Interviewer: The target is a FimD/PapC C-terminal domain-containing protein from Providencia: MVLVHFPVKRGKRSFFTIRLADGKLAPFGALASLVTEKGELTSNDINVGIINDMGQVYLSGLEPSGTIKLKWGAKQSQQCEFQYQLLETDLNQGFYHVPVICQRKEAL

The starting binder is a nanobody: QVQLQESGGGLVQAGGSLRLSCAASGSLFSNYGMGWYRQAPGKQREFVAISTTQIIQYAGSVKGRFTISRDNAKNTVYLQMNSLEPEDTAVYYCNVHDGTGTYWGQGTQVTVSA

Predicted structure:
Amino acid sequence: MVLVHFPVKRGKRSFFTIRLADGKLAPFGALASLVTEKGELTSNDINVGIINDMGQVYLSGLEPSGTIKLKWGAKQSQQCEFQYQLLETDLNQGFYHVPVICQRKEAL
Amino acid sequence: QVQLQESGGGLVQAGGSLRLSCAASGSLFSNYGMGWYRQAPGKQREFVAISTTQIIQYAGSVKGRFTISRDNAKNTVYLQMNSLEPEDTAVYYCNVHDGTGTYWGQGTQVTVSA
């Protein structure tokens, strides 16, 4: 008997602690979104999160590697990206999170 | 509280190489990032490289020339800087990114002469 009857995204999950290129925490309330292969922001709710007051966000439905975009305004200085690569065992540590640096897109 | 000890800065000619080291001591989360920032005179501090237990990231301006590595047993991070250019002249700061905490070294001067 096959139990699966609809497409289920079995993506990876991660907490990220995000700092900007100057070393400051990512802004409270910034929107973090998975970027599609076309460079567009995902509309999938599980691939979107809000940065808390400690620069942290929980994202799920992630591929083992990809790009996350942060946005907290319309200006280019209010947006940044980071690439991630999750090792298979890293998400099993429970209490830990992935520290990352979010950088402005230099290629424009 | 975390204490950082940097070494390896100096004067080098363009095209040359340097290796920076930074050892961390004190209490850390088991999943922390160690890395490097730099600040040239009259400029804002900028990210160079970071290594965590999961990922490595570089600033675009150093990718391909600099290599970060770490020894987790010693809580030590290294920055191998190759093909140095005068634009790499800066004070290089070791940085530890530990959950919500961030810790900075005192900095080490790197000067790249033409």
């Amino acid at each position: 008997m096959v139990l699966v009857h609809f497409p289920v995204k079995r993506g990876k999950r991660s907490f990220f602690t995000i700092r900007l290129a100057d070393g400051k925490l990512a802004p409270f309330g910034a929107l973090a979104s998975l970027v599609t292969e076309k460079g567009e922001l995902t509309s999938n709710d599980i691939n979107v999160g809000i940065i808390n007051d400690m620069g942290q966000v929980y994202l799920s439905g992630l591929e083992p590697s990809g790009t996350i975009k942060l946005k907290w305004g319309a200006k280019q200085s209010q947006q940044c990206e980071f690439q991630y690569q999750l090792l298979e065992t890293d998400l099993n540590q429970g209490f830990y999170h992935v520290p990352v640096i979010c950088q402005r897109k230099e290629a424009l | 509280q975390v204490q950082l000890q940097e070494s390896g800065g100096g004067l080098v000619q363009a095209g040359g190489s340097l290796r920076l080291s930074c050892a961390a001591s004190g209490s850390l989360f088991s999943n922390y990032g160690m890395g490097w920032y730099r600040q040239a005179p009259g400029k804002q501090r900028e990210f160079v490289a970071i290594s965590t237990t999961q990922i490595i990231q570089y600033a675009g301006s150093v990718k391909g020339r600099f290599t970060i590595s770490r020894d987790n047993a010693k809580n030590t991070v290294y920055l191998q800087m190759n093909s140095l250019e005068p634009e790499d002249t800066a004070v290089y700061y070791c940085n530890v990114h530990d959950g919500t905490g961030t810790y900075w070294g005192q900095g080490t001067q790197v000067t790249v002469s033409a």

Where do they meet?

Designer: With each chain numbered sequentially, the binder's CDR2 lies along the target strand around P99 and I101, CDR3 sits by target T17, R19 and M54, and the framework meets the target loop from A21 to G23. Every structure and outcome here is computed, not measured.

Interviewer: With the start as our reference, would Q to G at position 57 outcompete it?

Designer: No, it is predicted to lose badly. This CDR2 glutamine hydrogen-bonds to the backbone of target I101. Glycine has no side chain to do that, and no reliable pose emerges.

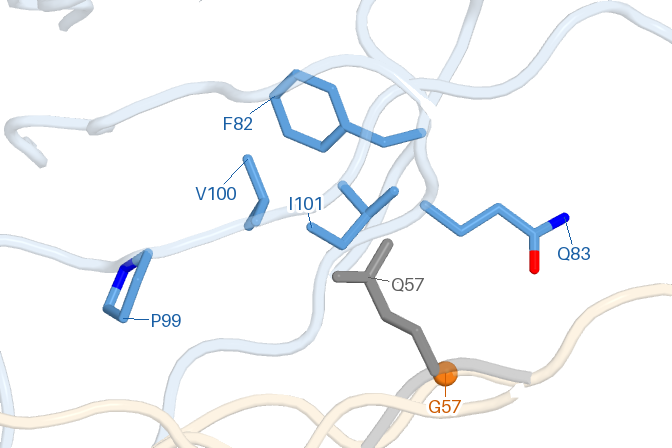
Q to G at position 57, overlaid on the earlier pose near target I101, with the old side chain gray, the new orange and the target blue. These views use one predicted model apiece and draw its polar contacts as dashes; the text follows the consensus of the predictions, so the two can differ.

Interviewer: What is the expected effect of I to Y at position 55?

Designer: Much weaker predicted binding. This CDR2 isoleucine rests against target Y84, Q85 and V100. Tyrosine leaves the placement uncertain, perhaps because its ring is too bulky.

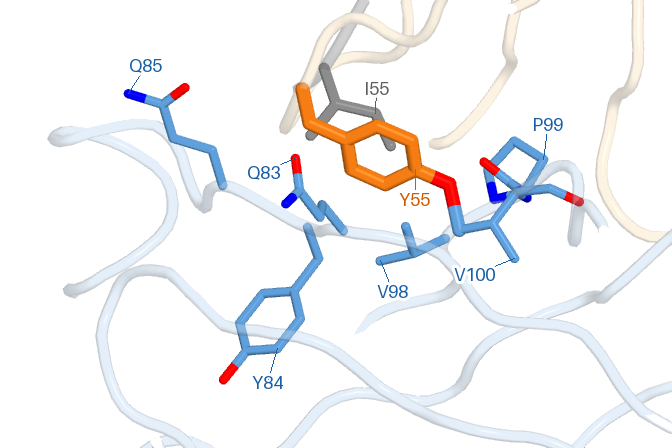
I to Y at position 55, near target Y84, Q85 and V100.

Interviewer: What happens with H to V at position 97?

Designer: Predicted binding improves, making this mutant the reference. In CDR3, valine gives up histidine's bond to the target T17 backbone but still touches R19 and P99. Binder G99 switches its backbone bond from target H97 to R19, so a smaller residue may let the loop settle there.

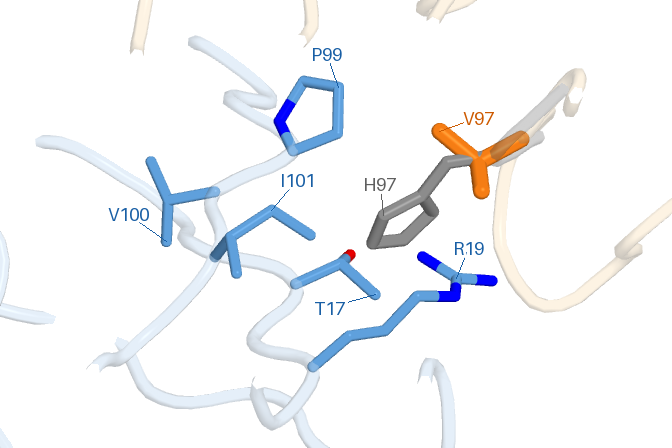
H to V at position 97, near target T17, R19 and P99.

Interviewer: Up, down or flat for Q to Y at position 54?

Designer: Flat, by prediction, so the reference stays. This CDR2 glutamine touches target L87 and hydrogen-bonds to Y96. Tyrosine lies against both and V98, which may offset losing that bond and binder N31's bond to target H97.

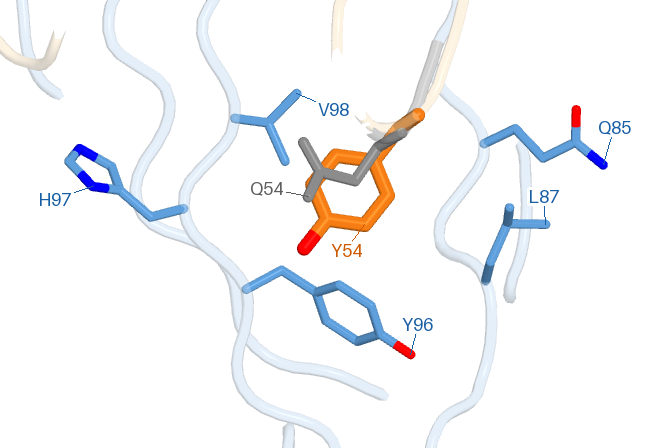
Q to Y at position 54, near target L87, Y96 and V98.

Interviewer: Does I to Q at position 55 leave binding intact?

Designer: No, it is predicted to impair it severely. Isoleucine sits against target Q85 and V100, while glutamine yields no dependable pose. Together with tyrosine, that suggests a need for something compact and nonpolar.

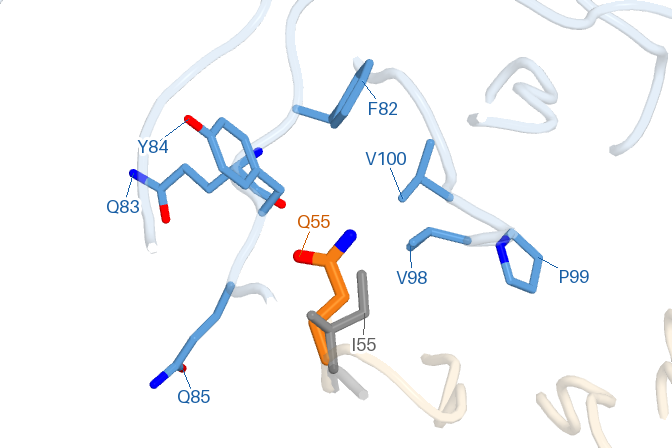
I to Q at position 55, overlaid on the earlier pose near target Q85 and V100.

Interviewer: Would T to Q at position 100 beat the reference?

Designer: No, it would be expected to lose. This CDR3 threonine touches target M54 and bonds to R19 through its backbone. Glutamine makes no lasting contact, and binder G99 and G101 also release R19.

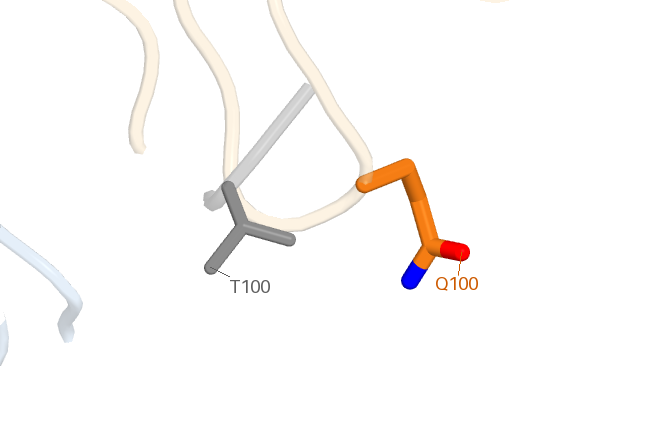
T to Q at position 100, with the old binder overlaid on the new pose and no target residue close enough to draw.

Interviewer: Briefly, what should T to D at position 100 do?

Designer: It is expected to diminish binding. Aspartate still touches target M54, but its backbone and binder G99's both lose their bonds to R19. An acid near that arginine does not guarantee a salt bridge.

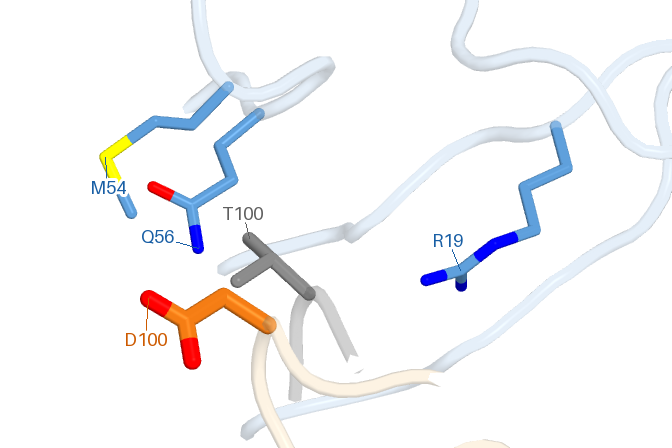
T to D at position 100, near target R19 and M54.

Interviewer: And if we go with T to P at position 100?

Designer: Predicted binding improves greatly, and this becomes the reference. Proline keeps both the target M54 contact and the backbone bond to R19, and its ring plausibly holds the loop in a suitable shape. Elsewhere, binder T53 gains a hydrogen bond to target D90.

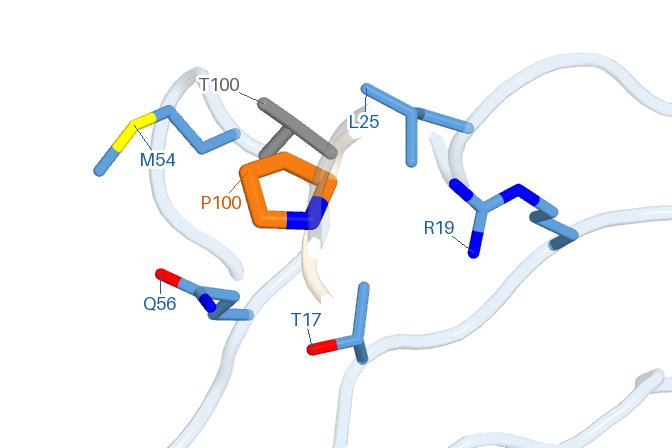
T to P at position 100, near target R19 and M54.

Interviewer: Which way does N to D at position 31 move binding?

Designer: The prediction is flat, so it is not kept. This CDR1 asparagine bonds to the target H97 backbone, whereas aspartate only grazes H97 and P99. Binder T53 and Q54 lose target D90, though Q54 gains a bond to L87's backbone, which may partly compensate.

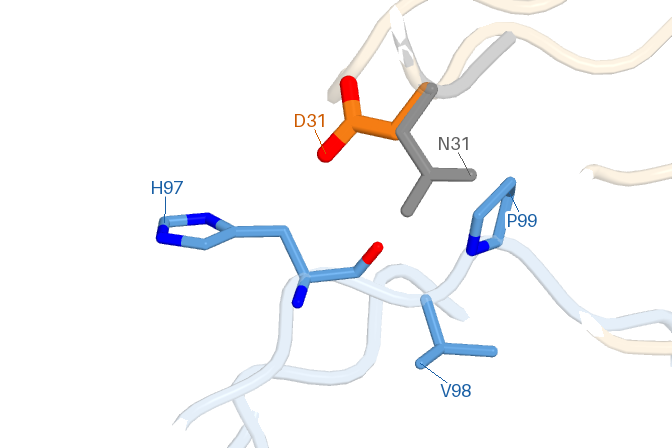
N to D at position 31, near target H97 and P99.

Interviewer: Does binding survive Q to R at position 57?

Designer: It is predicted to suffer heavily. Glutamine touches target I101 and bonds to its backbone, but arginine gives no trustworthy pose. Since glycine also fares poorly, the amide's particular reach and bonding probably matter.

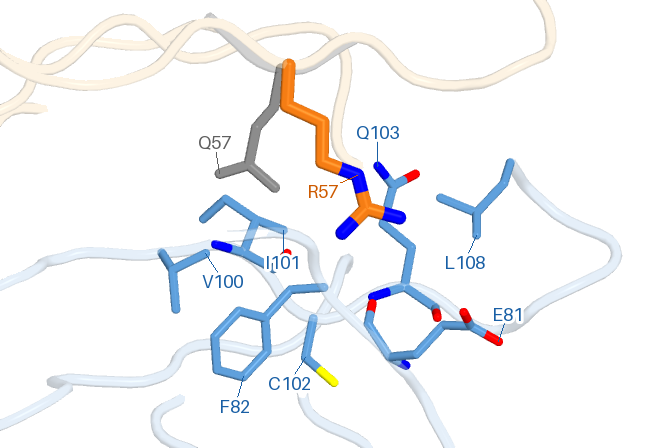
Q to R at position 57, overlaid on the earlier pose near target I101 and Q103.

Interviewer: Would reverting V to H at position 97 outcompete the reference?

Designer: No, it is predicted to lose. Histidine adds a hydrogen bond to target R19, which valine merely touches, but binder T53 and Q54 let go of target D90. The larger ring may shift the whole binder.

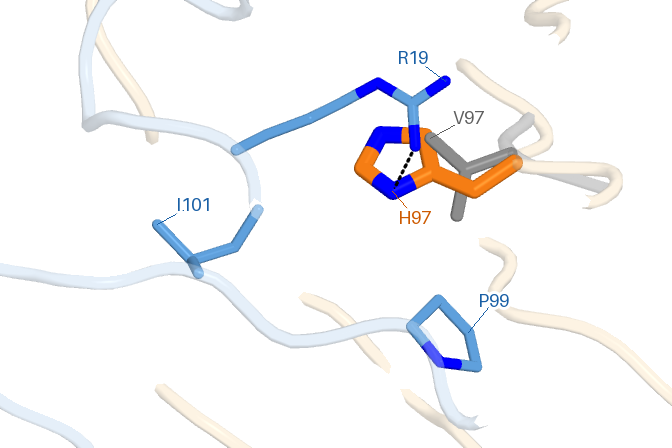
V to H at position 97, near target R19 and P99.

Interviewer: What is expected from P to S at position 100?

Designer: A large predicted drop in binding. Serine keeps the backbone bond to target R19 but loses M54, while binder G99 releases R19 and T53 releases D90. That fits a loop that benefits from proline's rigidity.

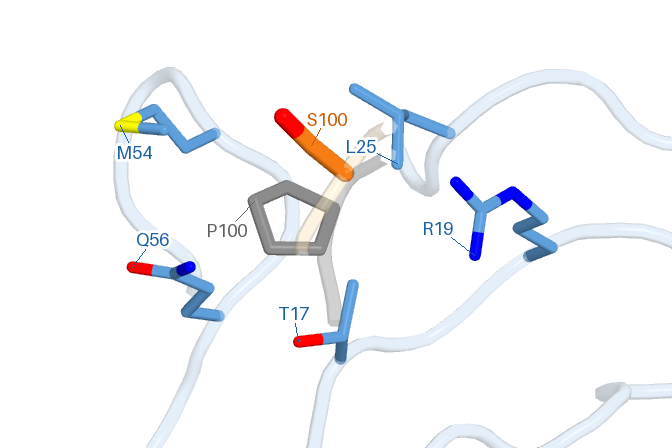
P to S at position 100, near target R19 and M54.

Interviewer: What happens with T to R at position 53 plus Y to A at position 58?

Designer: Predicted binding improves, and both CDR2 edits enter the reference. Arginine turns threonine's hydrogen bond with target D90 into a salt bridge and also bonds to T89. Alanine keeps tyrosine's backbone bond to target Q103. The charge pairing is appealing, but neither edit appears alone, so neither can take the credit.

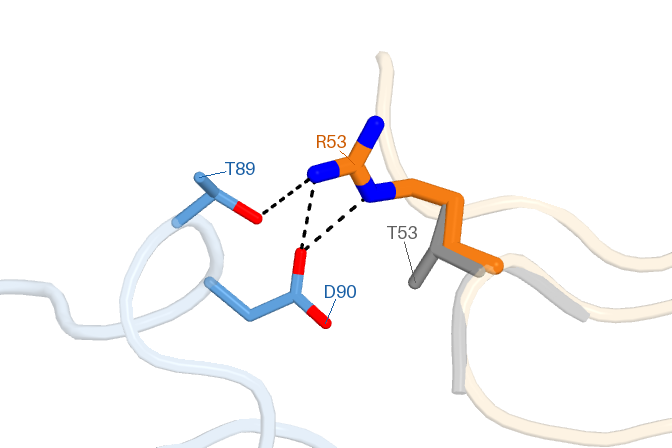
T to R at position 53, near target T89 and D90.

Interviewer: Up, down or flat for G to A at position 101?

Designer: Flat in the prediction, leaving the reference unchanged. This CDR3 position bonds to target R19 through its backbone, which alanine does too.

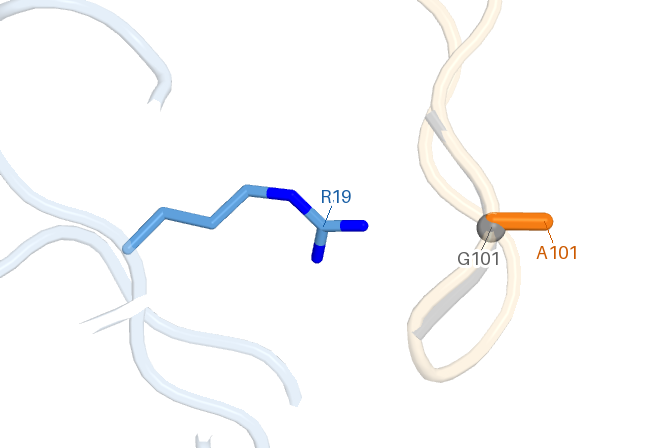
G to A at position 101, near target R19.

Interviewer: Does T to I at position 52 preserve binding?

Designer: No, predicted binding falls sharply. This CDR2 threonine lies against target P99, and isoleucine leaves the pose unresolved. Extra bulk or the missing hydroxyl could be responsible.

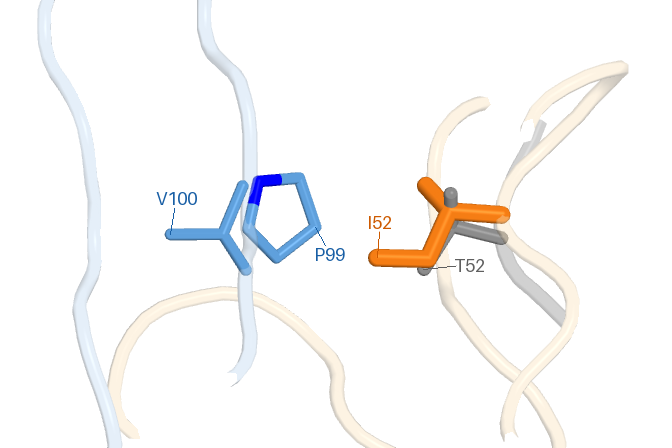
T to I at position 52, near target P99 and V100.

Interviewer: Would N to E at position 31 beat the reference?

Designer: No, it is expected to lose. Glutamate touches target H97 without asparagine's hydrogen bond and brings its negative charge near D90. Repulsion at that longer reach could explain why it does worse than aspartate.

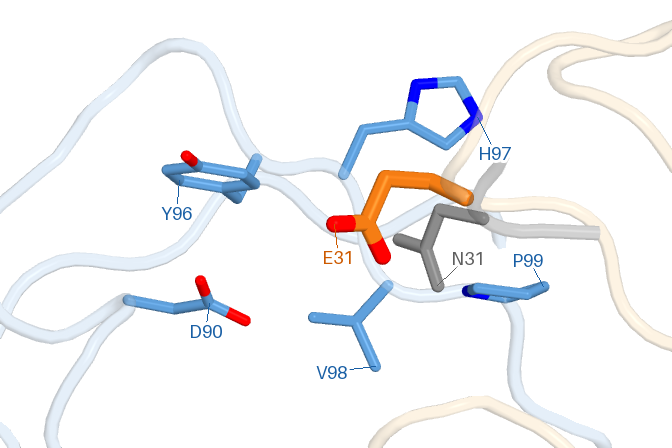
N to E at position 31, near target D90 and H97.

Interviewer: In short, what should G to V at position 99 do?

Designer: It is expected to weaken binding greatly. This CDR3 glycine bonds to target R19 through its backbone, and valine produces no credible pose. The loop may need glycine's small size or unusual backbone angles.

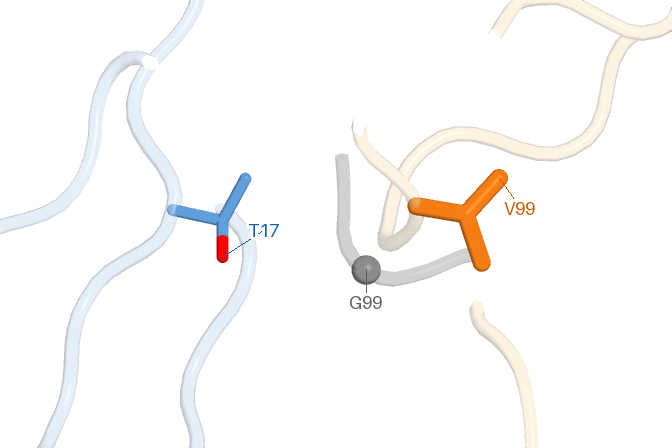
G to V at position 99, near target T17.

Interviewer: What if we go with G to L at position 101?

Designer: Predicted binding is roughly unchanged, so glycine stays. Leucine retains the backbone bond to target R19 and adds nothing, suggesting that the side chain points away.

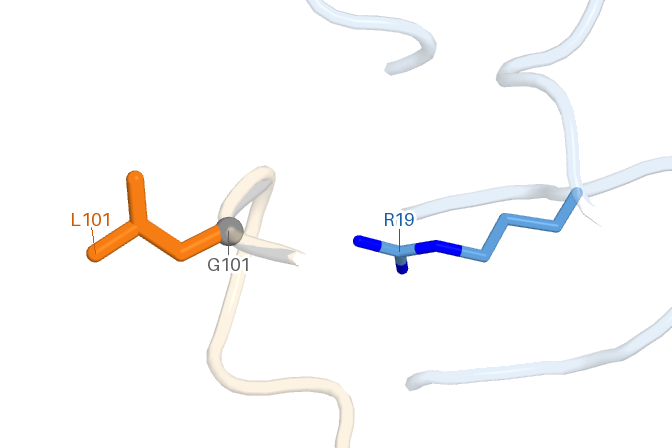
G to L at position 101, near target R19.

Interviewer: Up, down or flat for T to S at position 102?

Designer: Flat, as modelled, and the reference holds. This CDR3 threonine hydrogen-bonds to target R19, while serine only brushes it, so that bond seems dispensable.

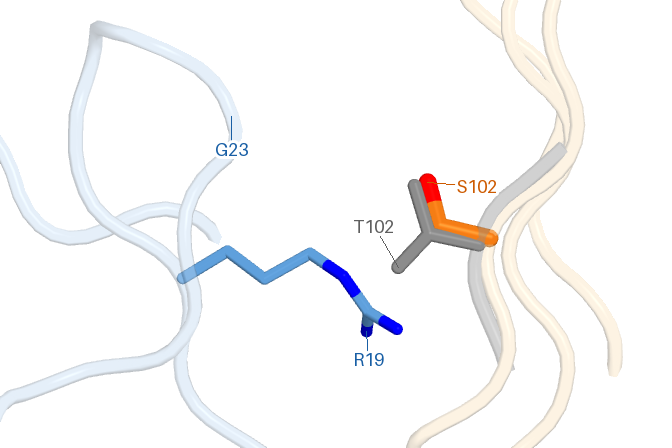
T to S at position 102, near target R19 and G23.

Interviewer: Which design comes out best?

Designer: The one carrying R53, A58, V97 and P100, predicted to bind far better than the start, with a confidently modelled interface: QVQLQESGGGLVQAGGSLRLSCAASGSLFSNYGMGWYRQAPGKQREFVAISTRQIIQAAGSVKGRFTISRDNAKNTVYLQMNSLEPEDTAVYYCNVVDGPGTYWGQGTQVTVSA

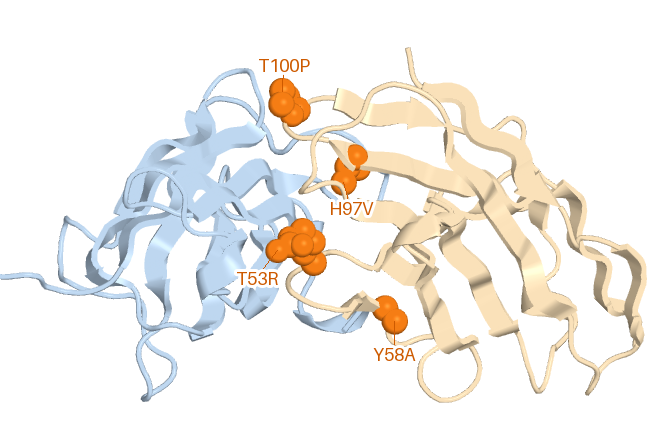
The final complex, with the target pale blue, the binder pale orange and changed side chains as orange spheres.

Interviewer: So what does this target want from a binder?

Designer: Along the target strands, the predictions favor keeping binder T52 against P99, a compact nonpolar I55, and Q57 bonding to I101's backbone. At target R19, they favor a CDR3 presenting its backbone, with small nonpolar V97, glycine at 99 and a rigid proline at 100 touching target M54. They also favor binder R53 by target D90, though only as a pair with A58. Framework Y37, R45 and F47 hold the target loop from A21 to G23, but remain untested.

Binder positions 54, 101 and 102 tolerate the edits tried. The predictions argue against added bulk at 52, 55, 97 or 99, replacing Q57, a polar residue at 100, and glutamate at 31, within reach of target D90.